Biochemist: The target is ribosomal protein S18-alanine N-acetyltransferase from Hyphomicrobiales: MISPFPLLGKAPPPVIQPLKNGLADECAALHATAFRYSWGEHEFERLISASNAFGDAALDPRKKALLGFILSRVAADEAEVLTVVVASAHRRRGIGRQLVASHIARLRNVHVKTLFLEVGETNTAARKLYGDLGFVEVGRRKNYYRTEQPAEQIAALVLRRDIDPTQRRGWDA

The starting design is a 72-residue minibinder: MLTLRITVERVYPDGFVDLWLRIRDADGQLVLPIRFEYDPDDPPLEVEVEGKTVIIPASVPIEEGETLYLTI

In silico complex, binder last:
């Protein structure tokens, strides 16, 4: 049985490519769906345009829609992820894993040796994904997320991944 | 011995500030980067790193580009 609209049930694989300045408004729109205190288009224009910015975008190859992105800041041989977002309608497709893996590979090519990111302690899926990709916990902070509830001290874990410049295996050949 | 560098990245009109914290070890290697939007009226932030608890003071400078260095 084939629906006359098979595109509704199946999406093509995403294309991962460098994040470009022209996607700032789409980044802001996607970020707003994922975070209560989101960044606006002007903020993303500033962040993406910075000389030390390093980003990757996952695009739908047919519609050119932004499915997800990762944005980092690089200083010398260190990088920090500023944000990573996958559209909720496209989760469970491995897009987050593809974004992070591609990001690490590209950071290796520019001689970054260390990548840091932050993940909430209750985000079990993201913690497993990052662990599978070689991140390890190096610290944590207790903070009040800006919620309406009495402050719940949900820890944010800080994870580190060392990037080996000699590790050029088939997954990026 | 750890050092803490706090940088005021941005100050908003409503008094909130973006703080960028970097904790480095004695060799200068980055151990813990933290970013957060700071409200001067909030309780101090607590950070756990290398088995230590660090408390970020409530009176952090709030002018853009200011940097505070602490030994912890």
């Amino acid at each position: 049985m084939i629906s006359p609209f098979p595109l509704l049930g199946k999406a093509p694989p995403p294309v991962i490519q460098p994040l470009k300045n022209g996607l700032a408004d789409e980044c802001a729109a996607l970020h707003a769906t994922a975070f209560r205190y989101s960044w606006g288009e002007h903020e993303f224009e500033r962040l993406i345009s910075a000389s030390n910015a390093f980003g990757d975008a996952a695009l739908d190859p047919r519609k050119k829609a932004l499915l997800g992105f990762i944005l980092s800041r690089v200083a010398a041989d260190e990088a920090e992820v500023l944000t990573v977002v996958v559209a909720s309608a496209h989760r469970r497709r491995g897009i987050g894993r593809q974004l992070v893996a591609s990001h690490i590979a590209r950071l290796r090519n520019v001689h970054v040796k260390t990548l840091f990111l932050e993940v909430g302690e209750t985000n079990t899926a993201a913690r497993k994904l990052y662990g599978d990709l070689g991140f390890v916990e190096v610290g944590r902070r207790k903070n009040y997320y800006r919620t309406e509830q009495p402050a719940e001290q949900i820890a944010a874990l800080v994870l580190r991944r060392d990037i080996d410049p000699t590790q050029r295996r088939g997954w990026d050949a | 011995m750890l050092t803490l560098r706090i940088t005021v990245e941005r100050v908003y009109p409503d008094g909130f500030v973006d703080l960028w914290l970097r904790i480095r070890d004695a060799d200068g290697q980055l151990v813990l980067p933290i970013r957060f939007e700071y409200d001067p009226d909030d309780p101090p932030l607590e950070v756990e790193v290398e088995g230590k608890t660090v408390i970020i003071p409530a009176s952090v400078p709030i002018e853009e580009g200011e940097t505070l260095y602490l030994t912890i």

Where do they meet?

Structural biologist: Mostly along the target's strands. One patch holds R73, E78, E80, F116 and E118, and another runs from V138 into a loop bearing R146. The binder's third strand lies across the site, while its fourth pairs with the backbone of target R140 and K142. All structures and binding effects here are predictions from modelled interfaces, not measurements.

Biochemist: How does the first candidate, with the binder mutation I34T, compare with the start?

Structural biologist: It gives a predicted gain and becomes the baseline. Isoleucine, on the third strand, only rests against target R141. Threonine keeps that contact and hydrogen bonds to both R141 and E118, so a small polar side chain seems to suit these charged neighbours.

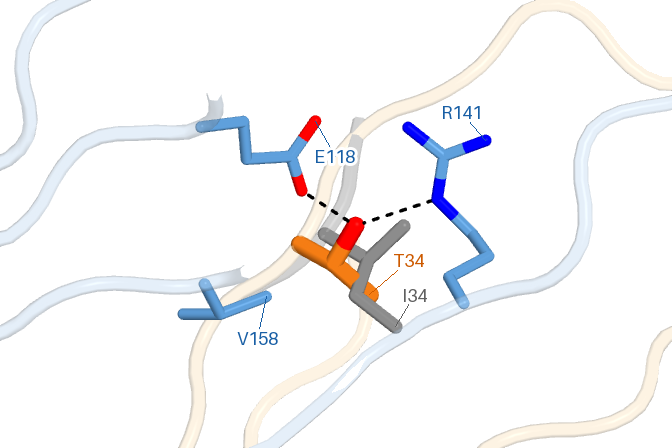
I34T beside target E118, R141 and V158, with the old side chain gray, the new one orange and target residues blue. Each close-up shows one of several predicted models, with close polar atoms joined by dashes; the text counts only contacts that most of the models share.

Biochemist: What about P33M, next door?

Structural biologist: That is a predicted loss. Proline sits against target F116. Methionine touches E80 as well, but binder W20 loses its hydrogen bond to E80. Proline's rigid ring may hold this stretch in a shape that a flexible chain cannot.

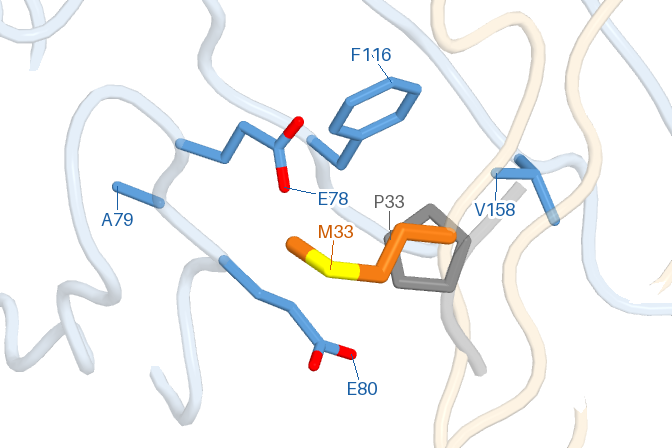
P33M with target E78, E80 and F116.

Biochemist: And P33K?

Structural biologist: A large predicted loss. Lysine might seem a partner for target E78 or E80, yet the binder can no longer be placed reliably. Perhaps a long, charged chain fits poorly where proline meets F116.

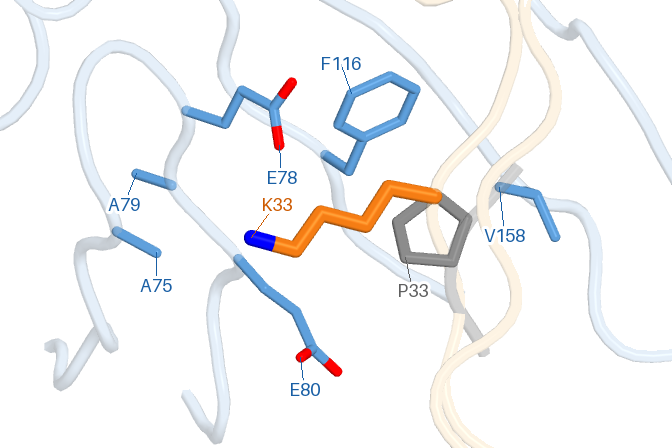
P33K near target E78, E80 and F116.

Biochemist: What does R24Q do on the second strand?

Structural biologist: It brings a steep predicted loss. Arginine forms a salt bridge with target E78, and with neutral glutamine the binder's position becomes uncertain. The charge pair probably helps anchor it.

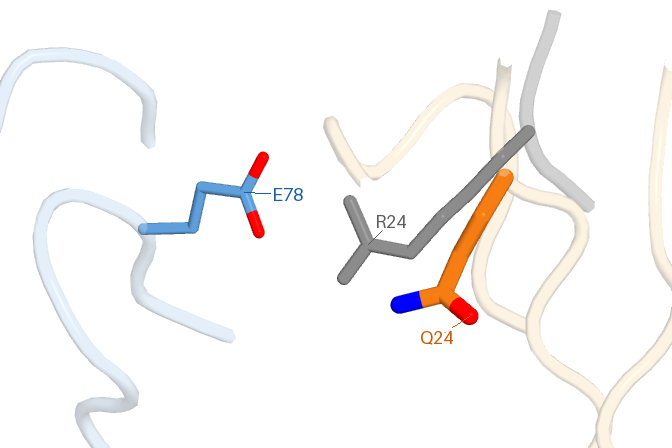
R24Q and target E78.

Biochemist: How does D42L fare?

Structural biologist: A gain is predicted, and it joins I34T in the baseline. This loop aspartate forms a salt bridge with target R146, whereas leucine lies against Y144. Covering an aromatic ring may be worth more than a charge pair that competes with water.

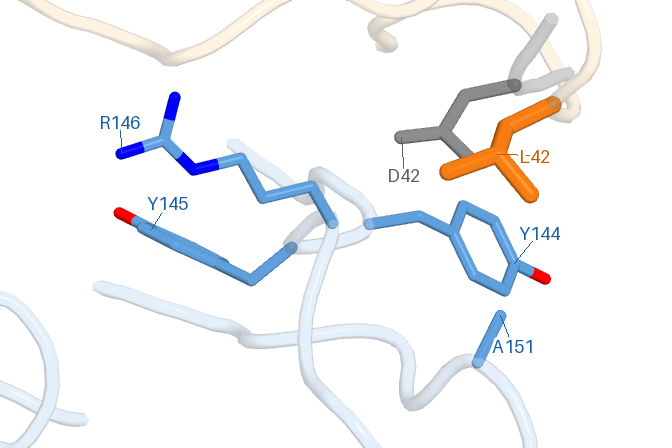
D42L among target Y144, Y145, R146 and A151.

Biochemist: And D41R, in the same loop?

Structural biologist: The prediction is a large loss. Neither side chain touches the target consistently, so direct contacts don't explain it. Nearby, binder P43 leaves target Y144 and binder L45 moves there from R141, which suggests that the loop shifts.

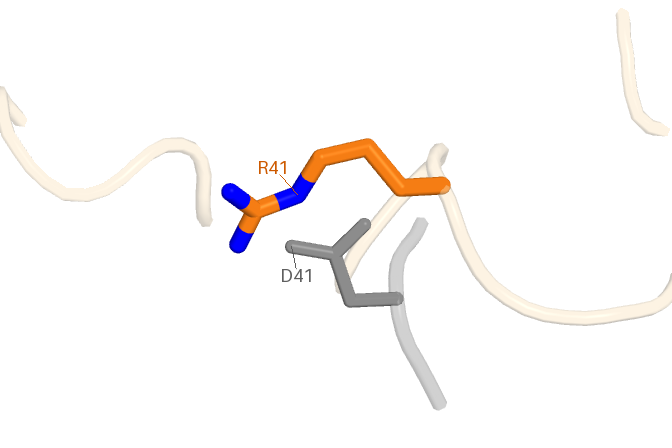
D41R, with no target residue close enough to be drawn.

Biochemist: What happens with L45K?

Structural biologist: The candidate takes a heavy predicted loss. Leucine, also in that loop, leans on target R141 and N143. Lysine trades those contacts for a hydrogen bond to the backbone of Y144. Its positive charge may be unwelcome near the target's R141 and K142.

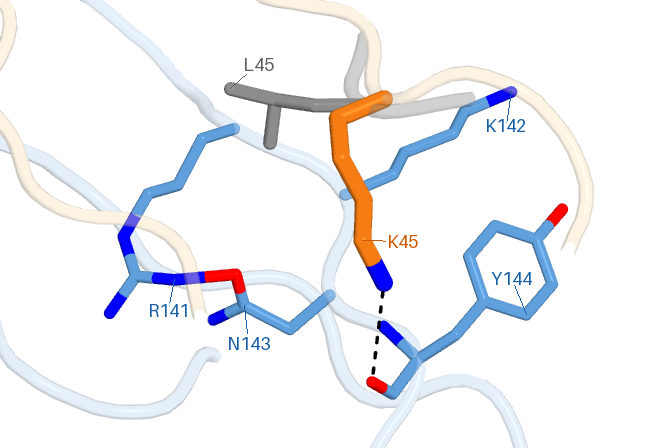
L45K alongside target R141, K142, N143 and Y144.

Biochemist: Back on the second strand, what of R22L?

Structural biologist: A large predicted loss, with no dependable binding arrangement. Arginine lies near the like charge of target R73 but forms a salt bridge with E80. Leucine removes both interactions, and a nonpolar side chain probably suits this charged patch poorly.

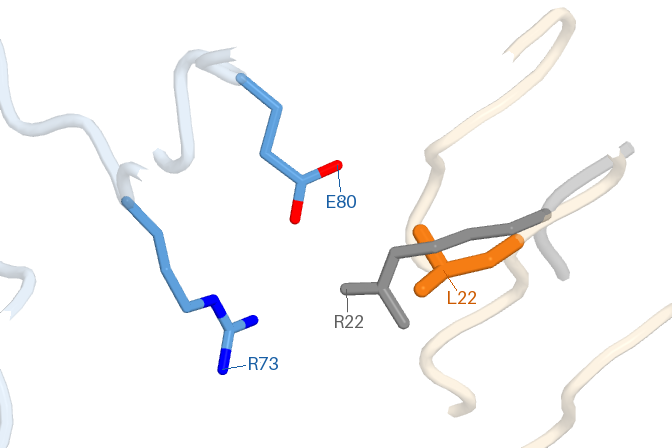
R22L with target R73 and E80.

Biochemist: How does P33M do now that the baseline includes D42L?

Structural biologist: It again shows a predicted loss. Proline and methionine both touch target E80 and F116, so the longer chain finds no new partner. Binder L30 also loses its backbone hydrogen bond to target E78.

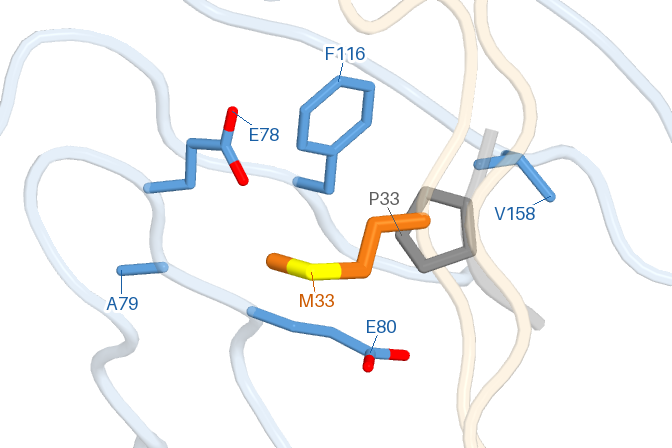
P33M near target E78, E80, F116 and V158.

Biochemist: And P33N?

Structural biologist: Here the predicted loss is large. Asparagine still meets target E80 and F116, but binder R22 loses its salt bridge with E80. Every replacement fares worse than proline, the polar ones most of all, suggesting that both rigidity and a nonpolar surface count.

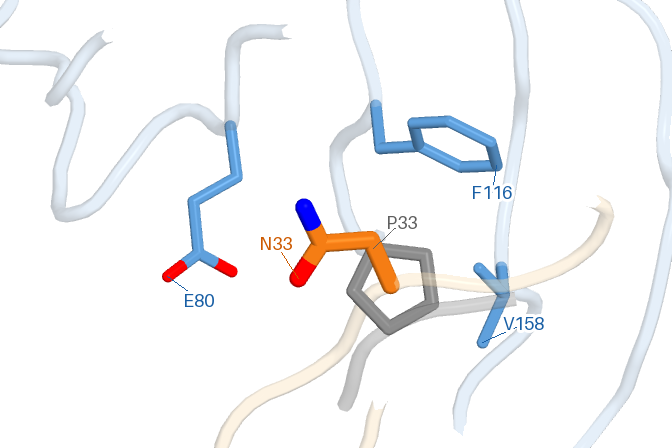
P33N with target E80, F116 and V158.

Biochemist: What does L45A do?

Structural biologist: It yields a predicted gain and is carried forward. Alanine keeps leucine's contact with target N143 and gives up R141. Meanwhile binder L42 reaches target A151, and binder E48 touches R140 and forms a salt bridge with K142. A small, neutral residue may let its neighbours settle in, without lysine's bulk or charge.

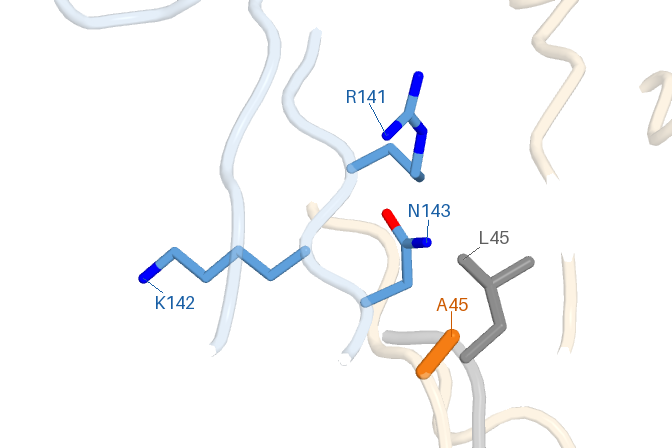
L45A beside target R141, K142 and N143.

Biochemist: What about L30V, in the loop before the third strand?

Structural biologist: That produces a large predicted loss. Leucine lies against target E78 and F116, and its backbone hydrogen bonds to E78. With the shorter, beta-branched valine, no trustworthy complex emerges, so shape may matter here.

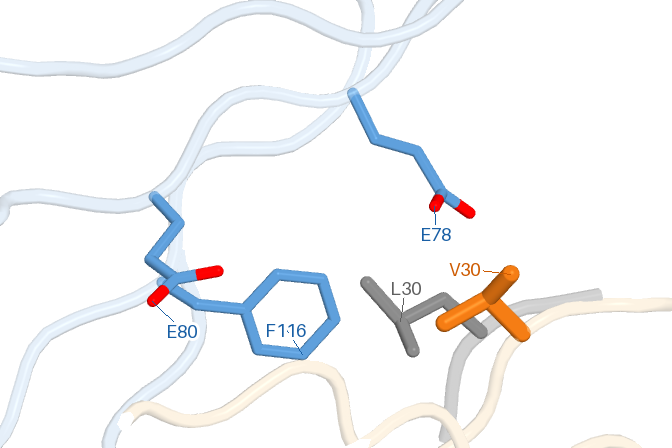
L30V with target E78, E80 and F116.

Biochemist: And Y12L, on the first strand?

Structural biologist: Another sharp predicted loss, leaving the binder's placement in doubt. Tyrosine has no lasting contact with the target, so the interface offers no explanation. It might support the binder's own fold.

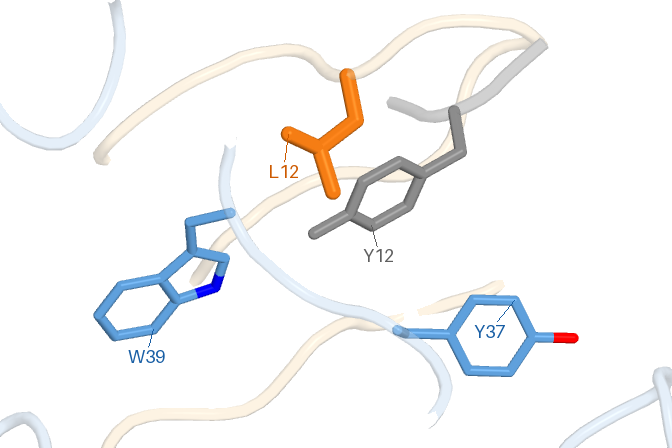
Y12L near target Y37 and W39.

Biochemist: How does E37Q turn out?

Structural biologist: It earns a predicted gain and enters the baseline. On the third strand, glutamine keeps glutamate's contact with target Y37 and its backbone hydrogen bond to N143, but loses Y145. Elsewhere, binder W20 hydrogen bonds to target E80, while binder R22 loses its salt bridge there. The contacts give no clear cause, though a neutral amide may sit more comfortably against an aromatic ring.

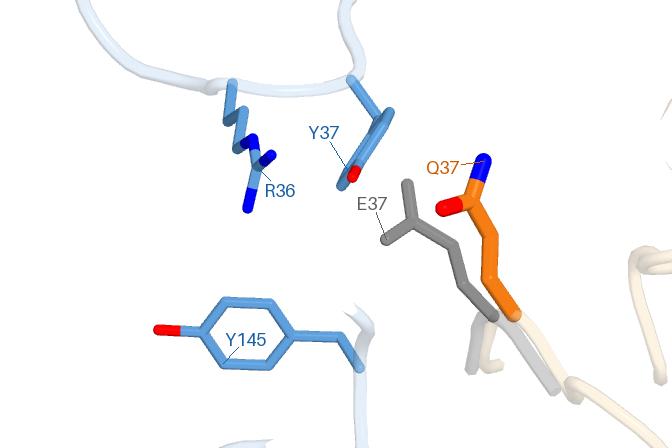
E37Q with target R36, Y37 and Y145.

Biochemist: What does L30V do against this baseline?

Structural biologist: It is a predicted loss, though milder than before. Valine retains leucine's contacts with target E78 and F116 and adds a backbone hydrogen bond to E78. However, binder R24 loses its salt bridge with E78, as binder R22 pairs with E78 and E80. Leucine may preserve a better arrangement of these charges.

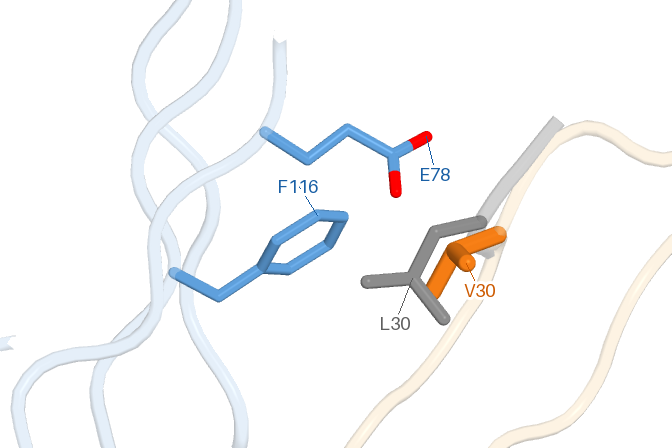
L30V beside target E78 and F116.

Biochemist: And D41R on the same baseline?

Structural biologist: Essentially no change is predicted, so the baseline stays. Aspartate now forms a salt bridge with target R146, and arginine puts a like charge there instead. The contacts don't explain why that is tolerated. Given the earlier large loss, the effect evidently depends on the rest of the design.

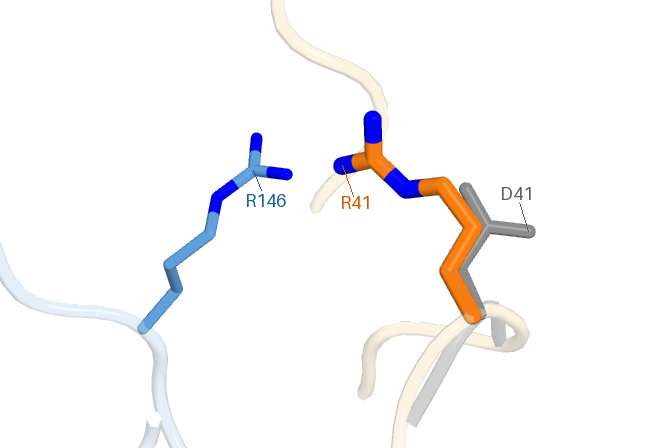
D41R and target R146.

Biochemist: Which design comes out best overall?

Structural biologist: I34T+E37Q+D42L+L45A, a large predicted gain over the start, with a confidently modelled interface. Its sequence is: MLTLRITVERVYPDGFVDLWLRIRDADGQLVLPTRFQYDPDLPPAEVEVEGKTVIIPASVPIEEGETLYLTI

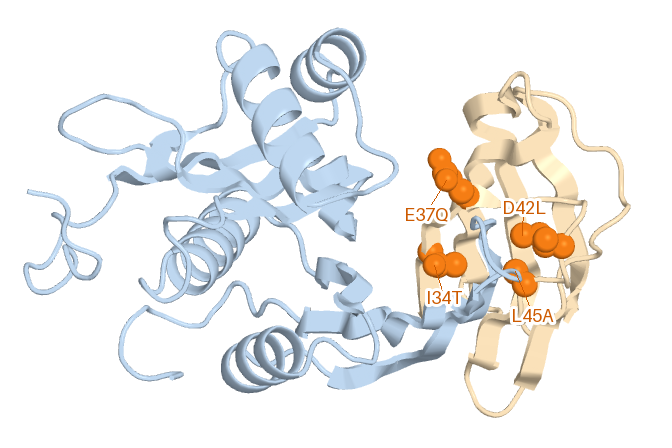
The final complex, with the target pale blue, the binder pale orange and side chains that differ from the start as orange spheres.

Biochemist: So what does this target want from a binder?

Structural biologist: The predictions favor a positive partner for target E78, supplied by binder R24, and a small hydrogen-bonding residue, T34, for target E118 and R141. Binder R22 is also preferred over leucine, although its salt bridge comes and goes. Against target F116, they favor leucine at binder position 30 and proline at 33.

Toward the target's loops, they favor neutral side chains: glutamine at binder 37 against Y37, leucine at 42 among Y144, Y145, R146 and A151, and a small alanine at 45 beside N143. Binder E46 and E48 pair with the target's backbone, while W20 lies against target R73 and E80, though no candidate mutates these positions.

The things to avoid are replacing binder P33, especially with a polar residue, neutralizing R22 or R24, shortening L30 to valine and putting lysine at 45. Arginine at 41 offers no predicted benefit, and Y12 is best kept even without a consistent contact with the target.